# Mutations in a minibinder against a DUF3052 domain-containing protein

The surface covered by the binder was rich in aspartate and glutamate, with a few hydrophobic side chains among them. It spanned strands, loops and helices of the target, a DUF3052 domain-containing protein from Actinomycetes.

Target sequence: MSATAGQAQSERSLAERLGFKASQVVQEIGYDDDCDEELRRSIEAVIGGELVDEDYEDVVDVVVLWWRDEDGDLVDGLVEARTSLADGGHIWLLTPKVGREGHVEPSDIGESAPTAGLSQTSSMSAAQDWSGTRLVAPKVRR

Starting binder sequence: NLFRLEVDIEELKEALRELLRDEPGLSEEEIERKIEFFVEQFQEFLRENGYFSFKELRRFVRKVVRGMEGLSSLFKFRLQFRILRFLRKVARRQ

Here is the predicted structure of the unmutated complex.
């Protein structure tokens, strides 16, 4: 019997469905032991490098923000998370799903994002216990 | 799930010192005052909560860091997660 018979014939990885691309610089904020390690590894595999952490001070293409209700004021978190974000970049806001500790209501995200100067472009299941909301800054005209 | 955390206080102080030195403009005296503030609050937390969850630890750290004066919002935001990363490593050694 072939040793490869047990390999999943996978559809696109979750990181690919979330739109991560090779060579992106992706900052991770709010990592803790409740985070989904499989998603993290999927992202690193797609981008071809490690996630940078809160200490990274240069421009990033994407911020992955792990956020639980107890982490504070979501508007403040979003404003701070976009600090290093490149023009055209986005935030993946990852929040515990309904029924999980630290769950964040979609309506709270909908109210907080515009206040932080962000628009929601999509939302989906990012991992078994985590919802993902994609947020972008509106284009600034001068 | 609940756990108990034993932390070497001198190790905690040195970790905090390294983290706080990243904020431009803090004197060594200001850094030591913030270390004392955190350590006093942390020791009180440990006395009051023999066993606690990671959620309770996160809330504690956020509360104490928010109470530090003379630090920018961005630095406080990053600092809370850097402290939690240190404390998580300590917890896993036990």
């Amino acid at each position: 019997m072939s040793a490869t018979a047990g390999q999943a014939q996978s559809e696109r990885s979750l990181a690919e469905r979330l739109g991560f691309k090779a060579s992106q610089v992706v900052q991770e904020i709010g990592y803790d032991d409740d985070c989904d390690e499989e998603l993290r590894r999927s992202i690193e595999a797609v981008i071809g490098g490690e996630l940078v952490d809160e200490d990274y001070e240069d421009v990033v293409d994407v911020v992955v923000l792990w956020w639980r209700d107890e982490d504070g004021d979501l508007v403040d978190g979003l404003v701070e998370a976009r600090t290093s974000l490149a023009d055209g970049g986005h935030i993946w806001l990852l929040t515990p799903k309904v029924g999980r500790e630290g769950h964040v209501e979609p309506s709270d995200i909908g109210e907080s994002a515009p206040t932080a100067g962000l628009s929601q472009t999509s939302s989906m299941s990012a991992a078994q216990d985590w919802s993902g909301t994609r947020l972008v800054a509106p284009k600034v005209r001068r | 799930n609940l756990f108990r955390l034993e932390v070497d206080i001198e190790e905690l102080k040195e970790a905090l010192r390294e983290l706080l030195r990243d904020e431009p403009g803090l004197s060594e005296e200001e850094i030591e005052r913030k270390i004392e503030f955190f350590v006093e609050q942390f020791q009180e937390f440990l006395r009051e909560n023999g066993y606690f969850s990671f959620k309770e630890l996160r809330r504690f750290v956020r509360k104490v860091v928010r109470g530090m004066e003379g630090l920018s919002s961005l630095f406080k935001f990053r600092l809370q997660f850097r402290i939690l990363r240190f404390l998580r490593k300590v917890a896993r050694r036990q």

The 94-residue binder met this surface with helices 3 and 4. Binder R58, R82, R85 and R88 formed salt bridges with the target's acidic loops, while binder F77 and F81 lay against the region of target I29, G30 and W67. All structures, and all gains or losses in binding, were computed rather than measured. Each variant was built on and compared with the reference, the best design up to that point. Mutations always refer to the binder.

## F54S

F54S was predicted to bind far better than the starting design and became the reference. On helix 3, phenylalanine had rested against target D33, whereas serine hydrogen-bonded to it. A small hydroxyl side chain probably suited the carboxylate better than a bulky ring. Binder R58 also gained a salt bridge with target D71, and binder K55 reached target E101.

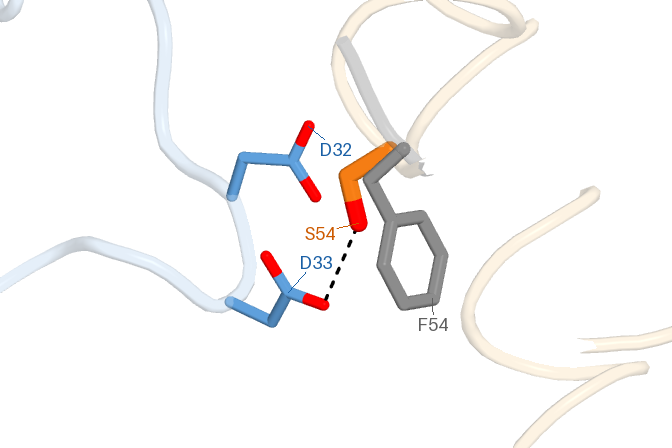
F54S near target D32 and D33, with the old side chain in gray, the new one in orange and target residues in blue. Throughout, dashed lines are the polar contacts of just the one model drawn; a bond that most other predictions lack is treated as absent in the text.

## R58M

Predicted affinity was far lower with R58M, and the mutation was discarded. This helix 3 arginine had formed salt bridges with target D32, E70 and D71, despite lying close to the positive target R68. The variant could not be placed reliably on the target, presumably because neutral methionine had no charge to offer that acidic cluster.

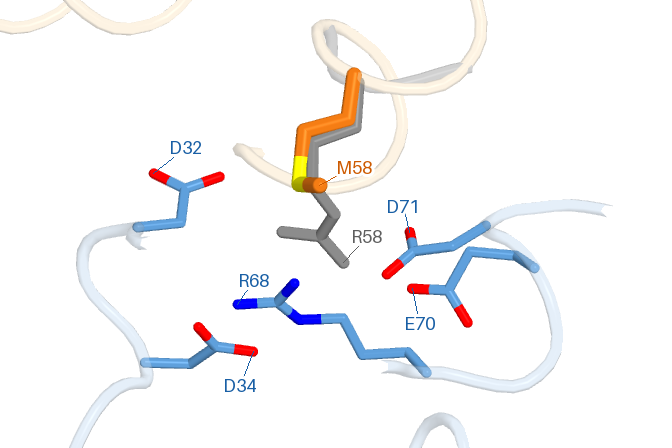
R58M, laid onto the earlier design's pose, near target D32, D34, R68, E70 and D71.

## R78K

R78K left predicted binding essentially unchanged, so arginine stayed. On helix 4, lysine kept the arginine's contact with target E54 but lost its hydrogen bond to target S84. That bond therefore seemed dispensable, at least while a long, positive side chain remained.

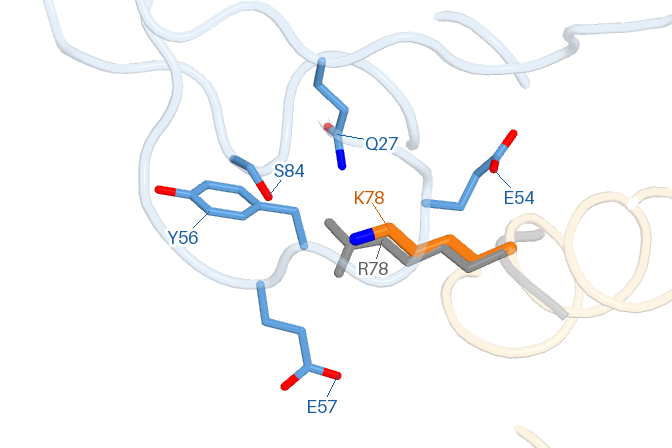
R78K near target E54, Y56, E57 and S84.

## F77D

The F77D variant was far inferior by the score and was dropped. Phenylalanine on helix 4 had lain against target I29, G77 and E80, but with aspartate no dependable binding arrangement emerged. The mutation probably both removed nonpolar contact and brought a negative charge to an already acidic surface.

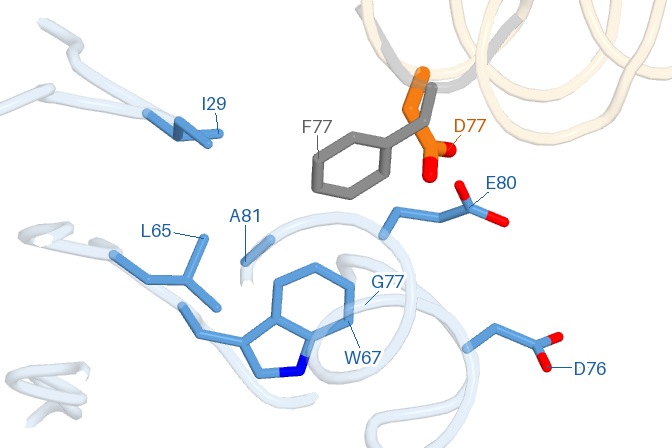
F77D, laid onto the earlier design's pose, near target I29, W67, D76, G77 and E80.

## S54H/R78L

Together, S54H and R78L were predicted to bind worse, and neither was kept. Histidine hydrogen-bonded to target D32 as well as to D33, the serine's partner. Leucine still touched target E54 but gave up the positive charge and the bond to target S84. Extra bulk at 54 or lost charge at 78 may have outweighed the added hydrogen bonding, though the pair could not distinguish them.

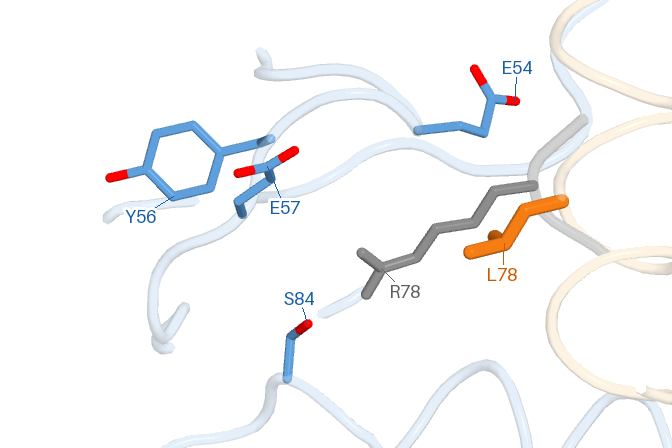
R78L, from the S54H/R78L variant, near target E54, Y56, E57 and S84.

## R59A

With R59A, predicted affinity stayed about the same, and the reference was retained. The helix 3 arginine had leaned on target E70 without forming a salt bridge, and alanine made no lasting contact. Binder R88 meanwhile gained a hydrogen bond to the backbone of target Y31. Unlike its neighbour R58, R59 appeared to contribute little.

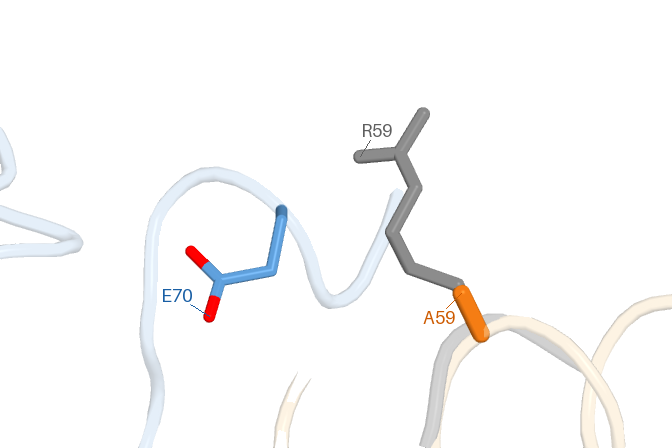
R59A beside target E70.

## L74I/R82G

L74I/R82G was predicted to bind far worse and was rejected. Leucine had packed against target E80 and T83, whereas isoleucine only grazed target V79. Glycine abandoned the arginine's packing and salt bridge with target D55, and the binder shifted on the target. Both helix 4 positions thus lost contact, and glycine may also have loosened the helix, but neither mutation could be blamed alone.

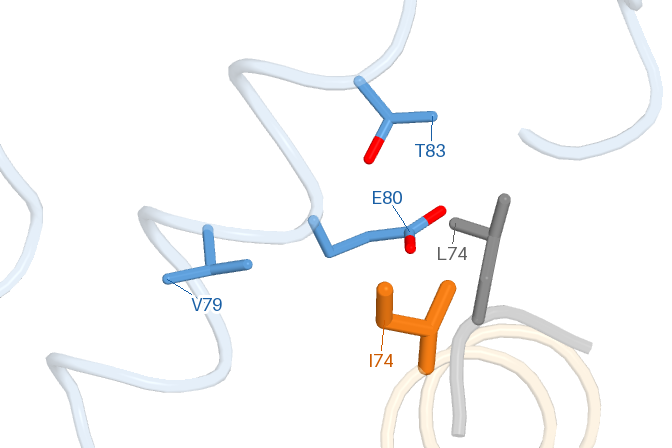
L74I, from the L74I/R82G variant, near target V79, E80 and T83.

## E6R/S54F

Combining E6R with S54F gave far lower predicted affinity, so the reference stood. Position 6, in a binder loop, had no stable target contact with either side chain. Restoring phenylalanine at 54 replaced the hydrogen bond to target D33 with simple packing. Since this undid the mutation that had helped on its own, S54F was the likelier cause, although an indirect effect of E6R remained possible.

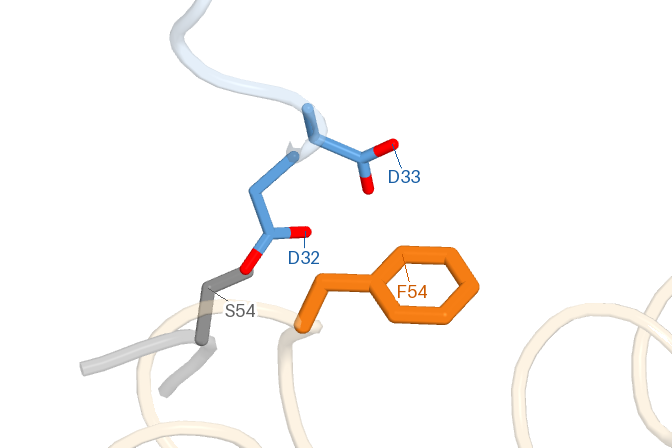
S54F, from the E6R/S54F variant, near target D32 and D33.

## R78Q

By the score, R78Q was far inferior, and it was set aside. Glutamine left target E54 and S84 to pack against and hydrogen-bond with target E80. Lysine had lost the S84 bond at no evident cost, so the missing charge or the departure from E54 was a better explanation. A preference for positive charge would also fit the earlier leucine-containing variant.

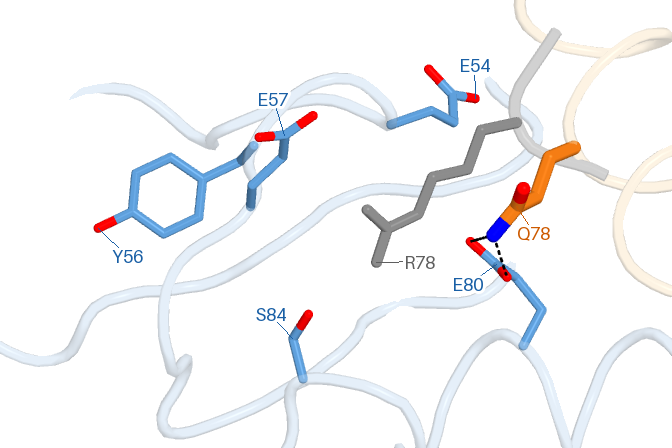
R78Q near target E54, E57, E80 and S84.

## R58N/R85M

The double mutant R58N/R85M was predicted to bind far worse and was not adopted. Binder R58 had paired with target D32, E70 and D71, while R85 on helix 4 had formed salt bridges with target E28 and E54 and lain against Y31 and D53. With both charges removed, the binder's position became uncertain. Neutralizing 58 alone had already been very damaging, so the importance of R85 remained unresolved.

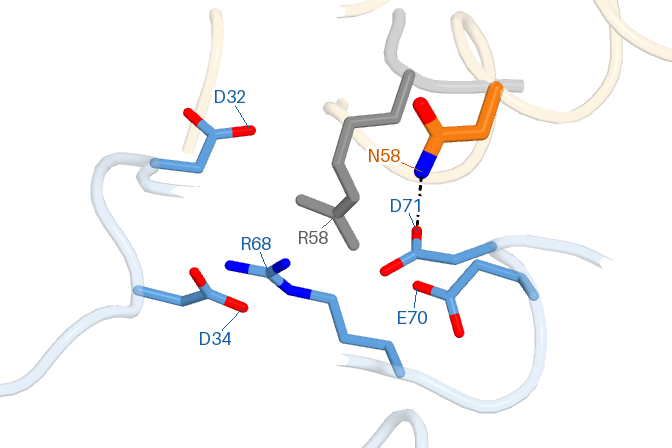
R58N, from the R58N/R85M variant, near target D32, D34, R68, E70 and D71.

## F77H

F77H lowered predicted affinity by a large margin, leaving the reference in place. Histidine exchanged the phenylalanine's contacts with target I29, G77 and E80 for W67, G72 and D76, and hydrogen-bonded to D76. Binder F81 also lost touch with target I29. As with aspartate, a polar group seemed poorly suited here, even when it found a bonding partner.

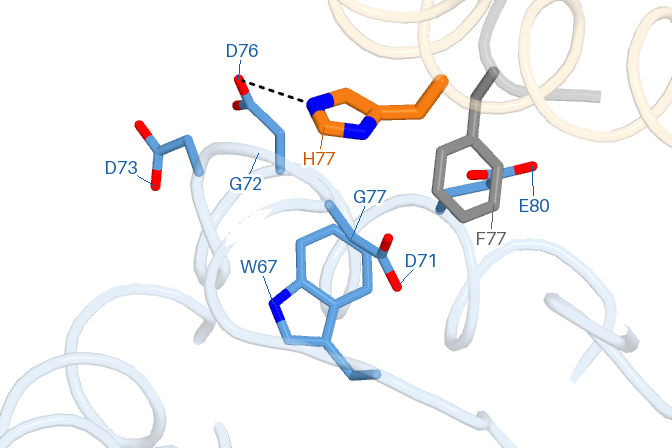
F77H near target W67, G72, D76, G77 and E80.

## F77V

F77V proved far superior by the score and was carried forward as the reference. Valine lay against target D76 and E80, no longer reaching I29. Nearby, binder S73 gained a hydrogen bond to target D76, while binder L74 and R78 gained contacts with target V79 and E80, respectively. A compact nonpolar side chain may have let helix 4 settle more snugly against the target helix, without the polarity of aspartate or histidine.

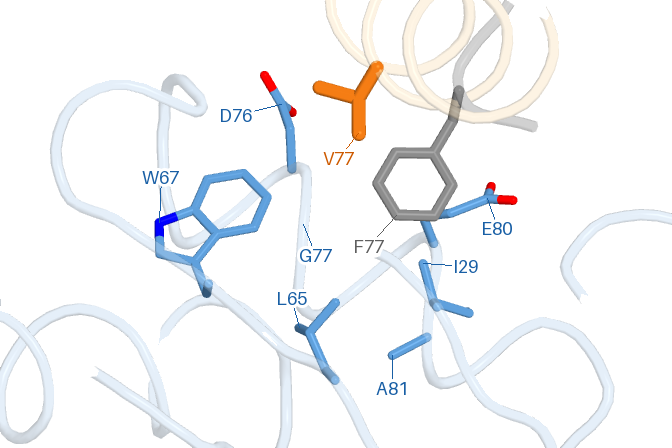
F77V near target I29, W67, D76, G77 and E80.

## F81Y/R88M

Predicted binding was far worse for F81Y/R88M, and both mutations were discarded. On helix 4, F81 had sat against target I29, G30, L65 and W67. Binder R88 had packed on target Y31, hydrogen-bonded to its backbone and formed a salt bridge with target E54. The variant yielded no reliable docked structure. Either a hydroxyl forced into a hydrophobic patch or the loss of arginine's polar bonds could have been responsible.

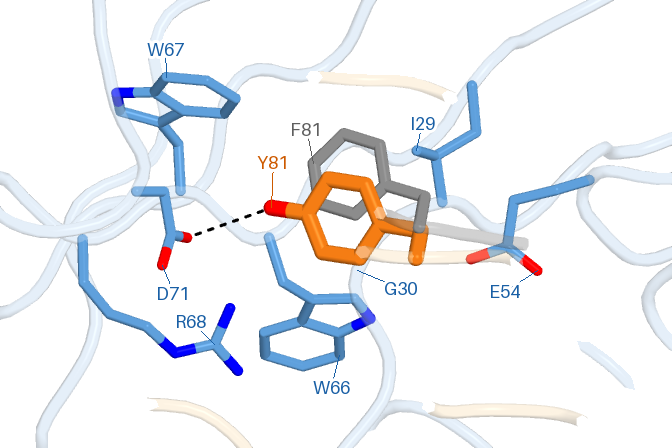
F81Y, from the F81Y/R88M variant, near target I29, G30, W67 and D71.

## L74P/R82F

L74P/R82F was predicted to bind better and replaced the reference. Proline preserved the leucine's contacts with target V79 and E80, and its rigid ring may have suited a position near the start of helix 4. Phenylalanine traded the salt bridge with target D55 for packing against the same residue, and binder V77 gained contact with target W67. In contrast to L74I/R82G, both positions stayed engaged. The D55 salt bridge was evidently not essential, but the gain could not be assigned to either mutation.

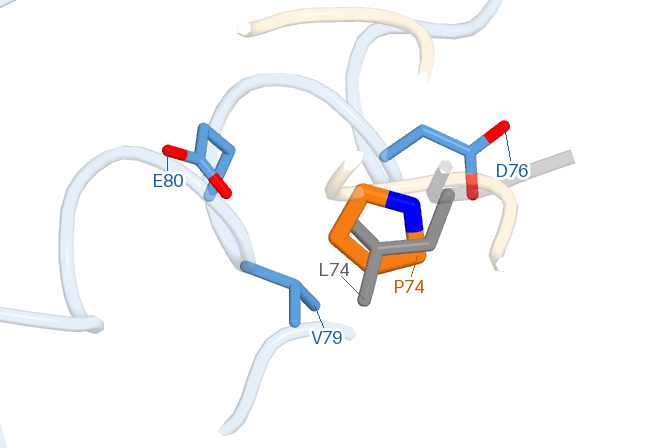
L74P, from the L74P/R82F variant, near target D76, V79 and E80.

## R58K

R58K had lower predicted affinity, so arginine was kept. Arginine had by now been bridging target D32, D34 and E70. Lysine retained only the E70 salt bridge and still lay near the like charge of target R68. Charge alone thus seemed insufficient, probably because the broad guanidinium group could span carboxylates that a single amino group could not.

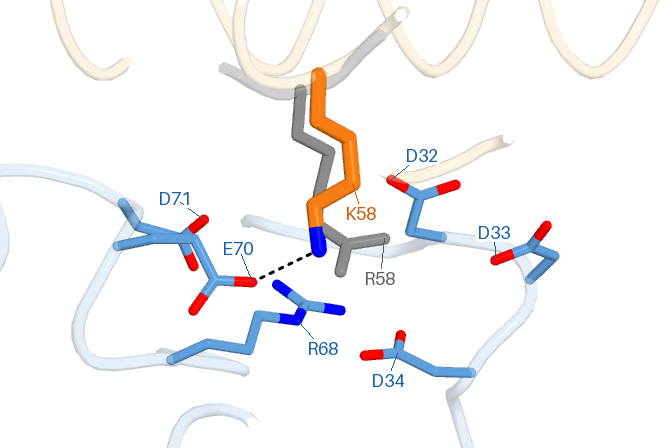
R58K near target D32, D34, R68 and E70.

## F75I

The F75I variant was predicted to bind far worse and was not retained. This helix 4 phenylalanine had only brushed target E80, and isoleucine made no persistent target contact. Elsewhere, binder R85 lost its hydrogen bond to the backbone of target E28, while other contacts came and went. These changes did not explain so large a drop, although the ring may have supported the binder's own fold.

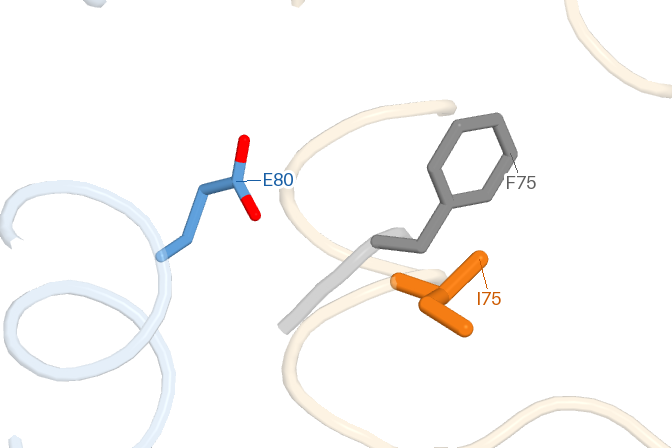
F75I beside target E80.

## The final design

The best design overall carried F54S, L74P, F77V and R82F. It was predicted to bind far better than the starting design, and its interface was modelled with confidence.

Final binder sequence: NLFRLEVDIEELKEALRELLRDEPGLSEEEIERKIEFFVEQFQEFLRENGYFSSKELRRFVRKVVRGMEGLSSPFKVRLQFFILRFLRKVARRQ

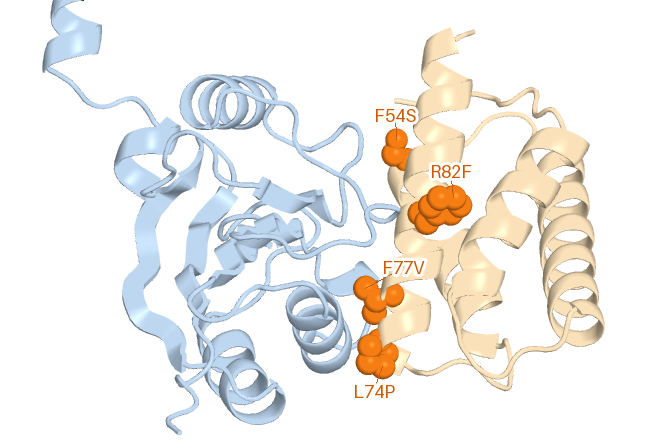
The final complex, with the target in pale blue, the binder in pale orange and the side chains that differ from the start as orange spheres.

## What the predictions favored at this surface

On binder helix 3, the predictions favored arginine at 58, spanning target D32, D34 and E70, and a small hydrogen-bonding serine at 54 beside target D33. Position 59 tolerated alanine.

On helix 4, they favored a compact nonpolar valine at 77, against target W67, D76, G77 and E80, and a positive side chain at 78. Proline at 74 and phenylalanine at 82 were favored as a pair. Binder F81 covered target I29, G30 and W67, while R85 paired with target E28 and E54, and R88 with target D32 and D33. These positions appeared to carry much of the interface, although none was mutated alone. Binder R92, never mutated, added bonds to target Y31 and E37.

The predictions argued against replacing R58, even with lysine, and against phenylalanine at 54, polar or acidic groups at 77, glutamine at 78 and isoleucine at 75. Overall, this target appeared to want arginines that reach several carboxylates at once, together with nonpolar side chains sized to fit between its acidic patches.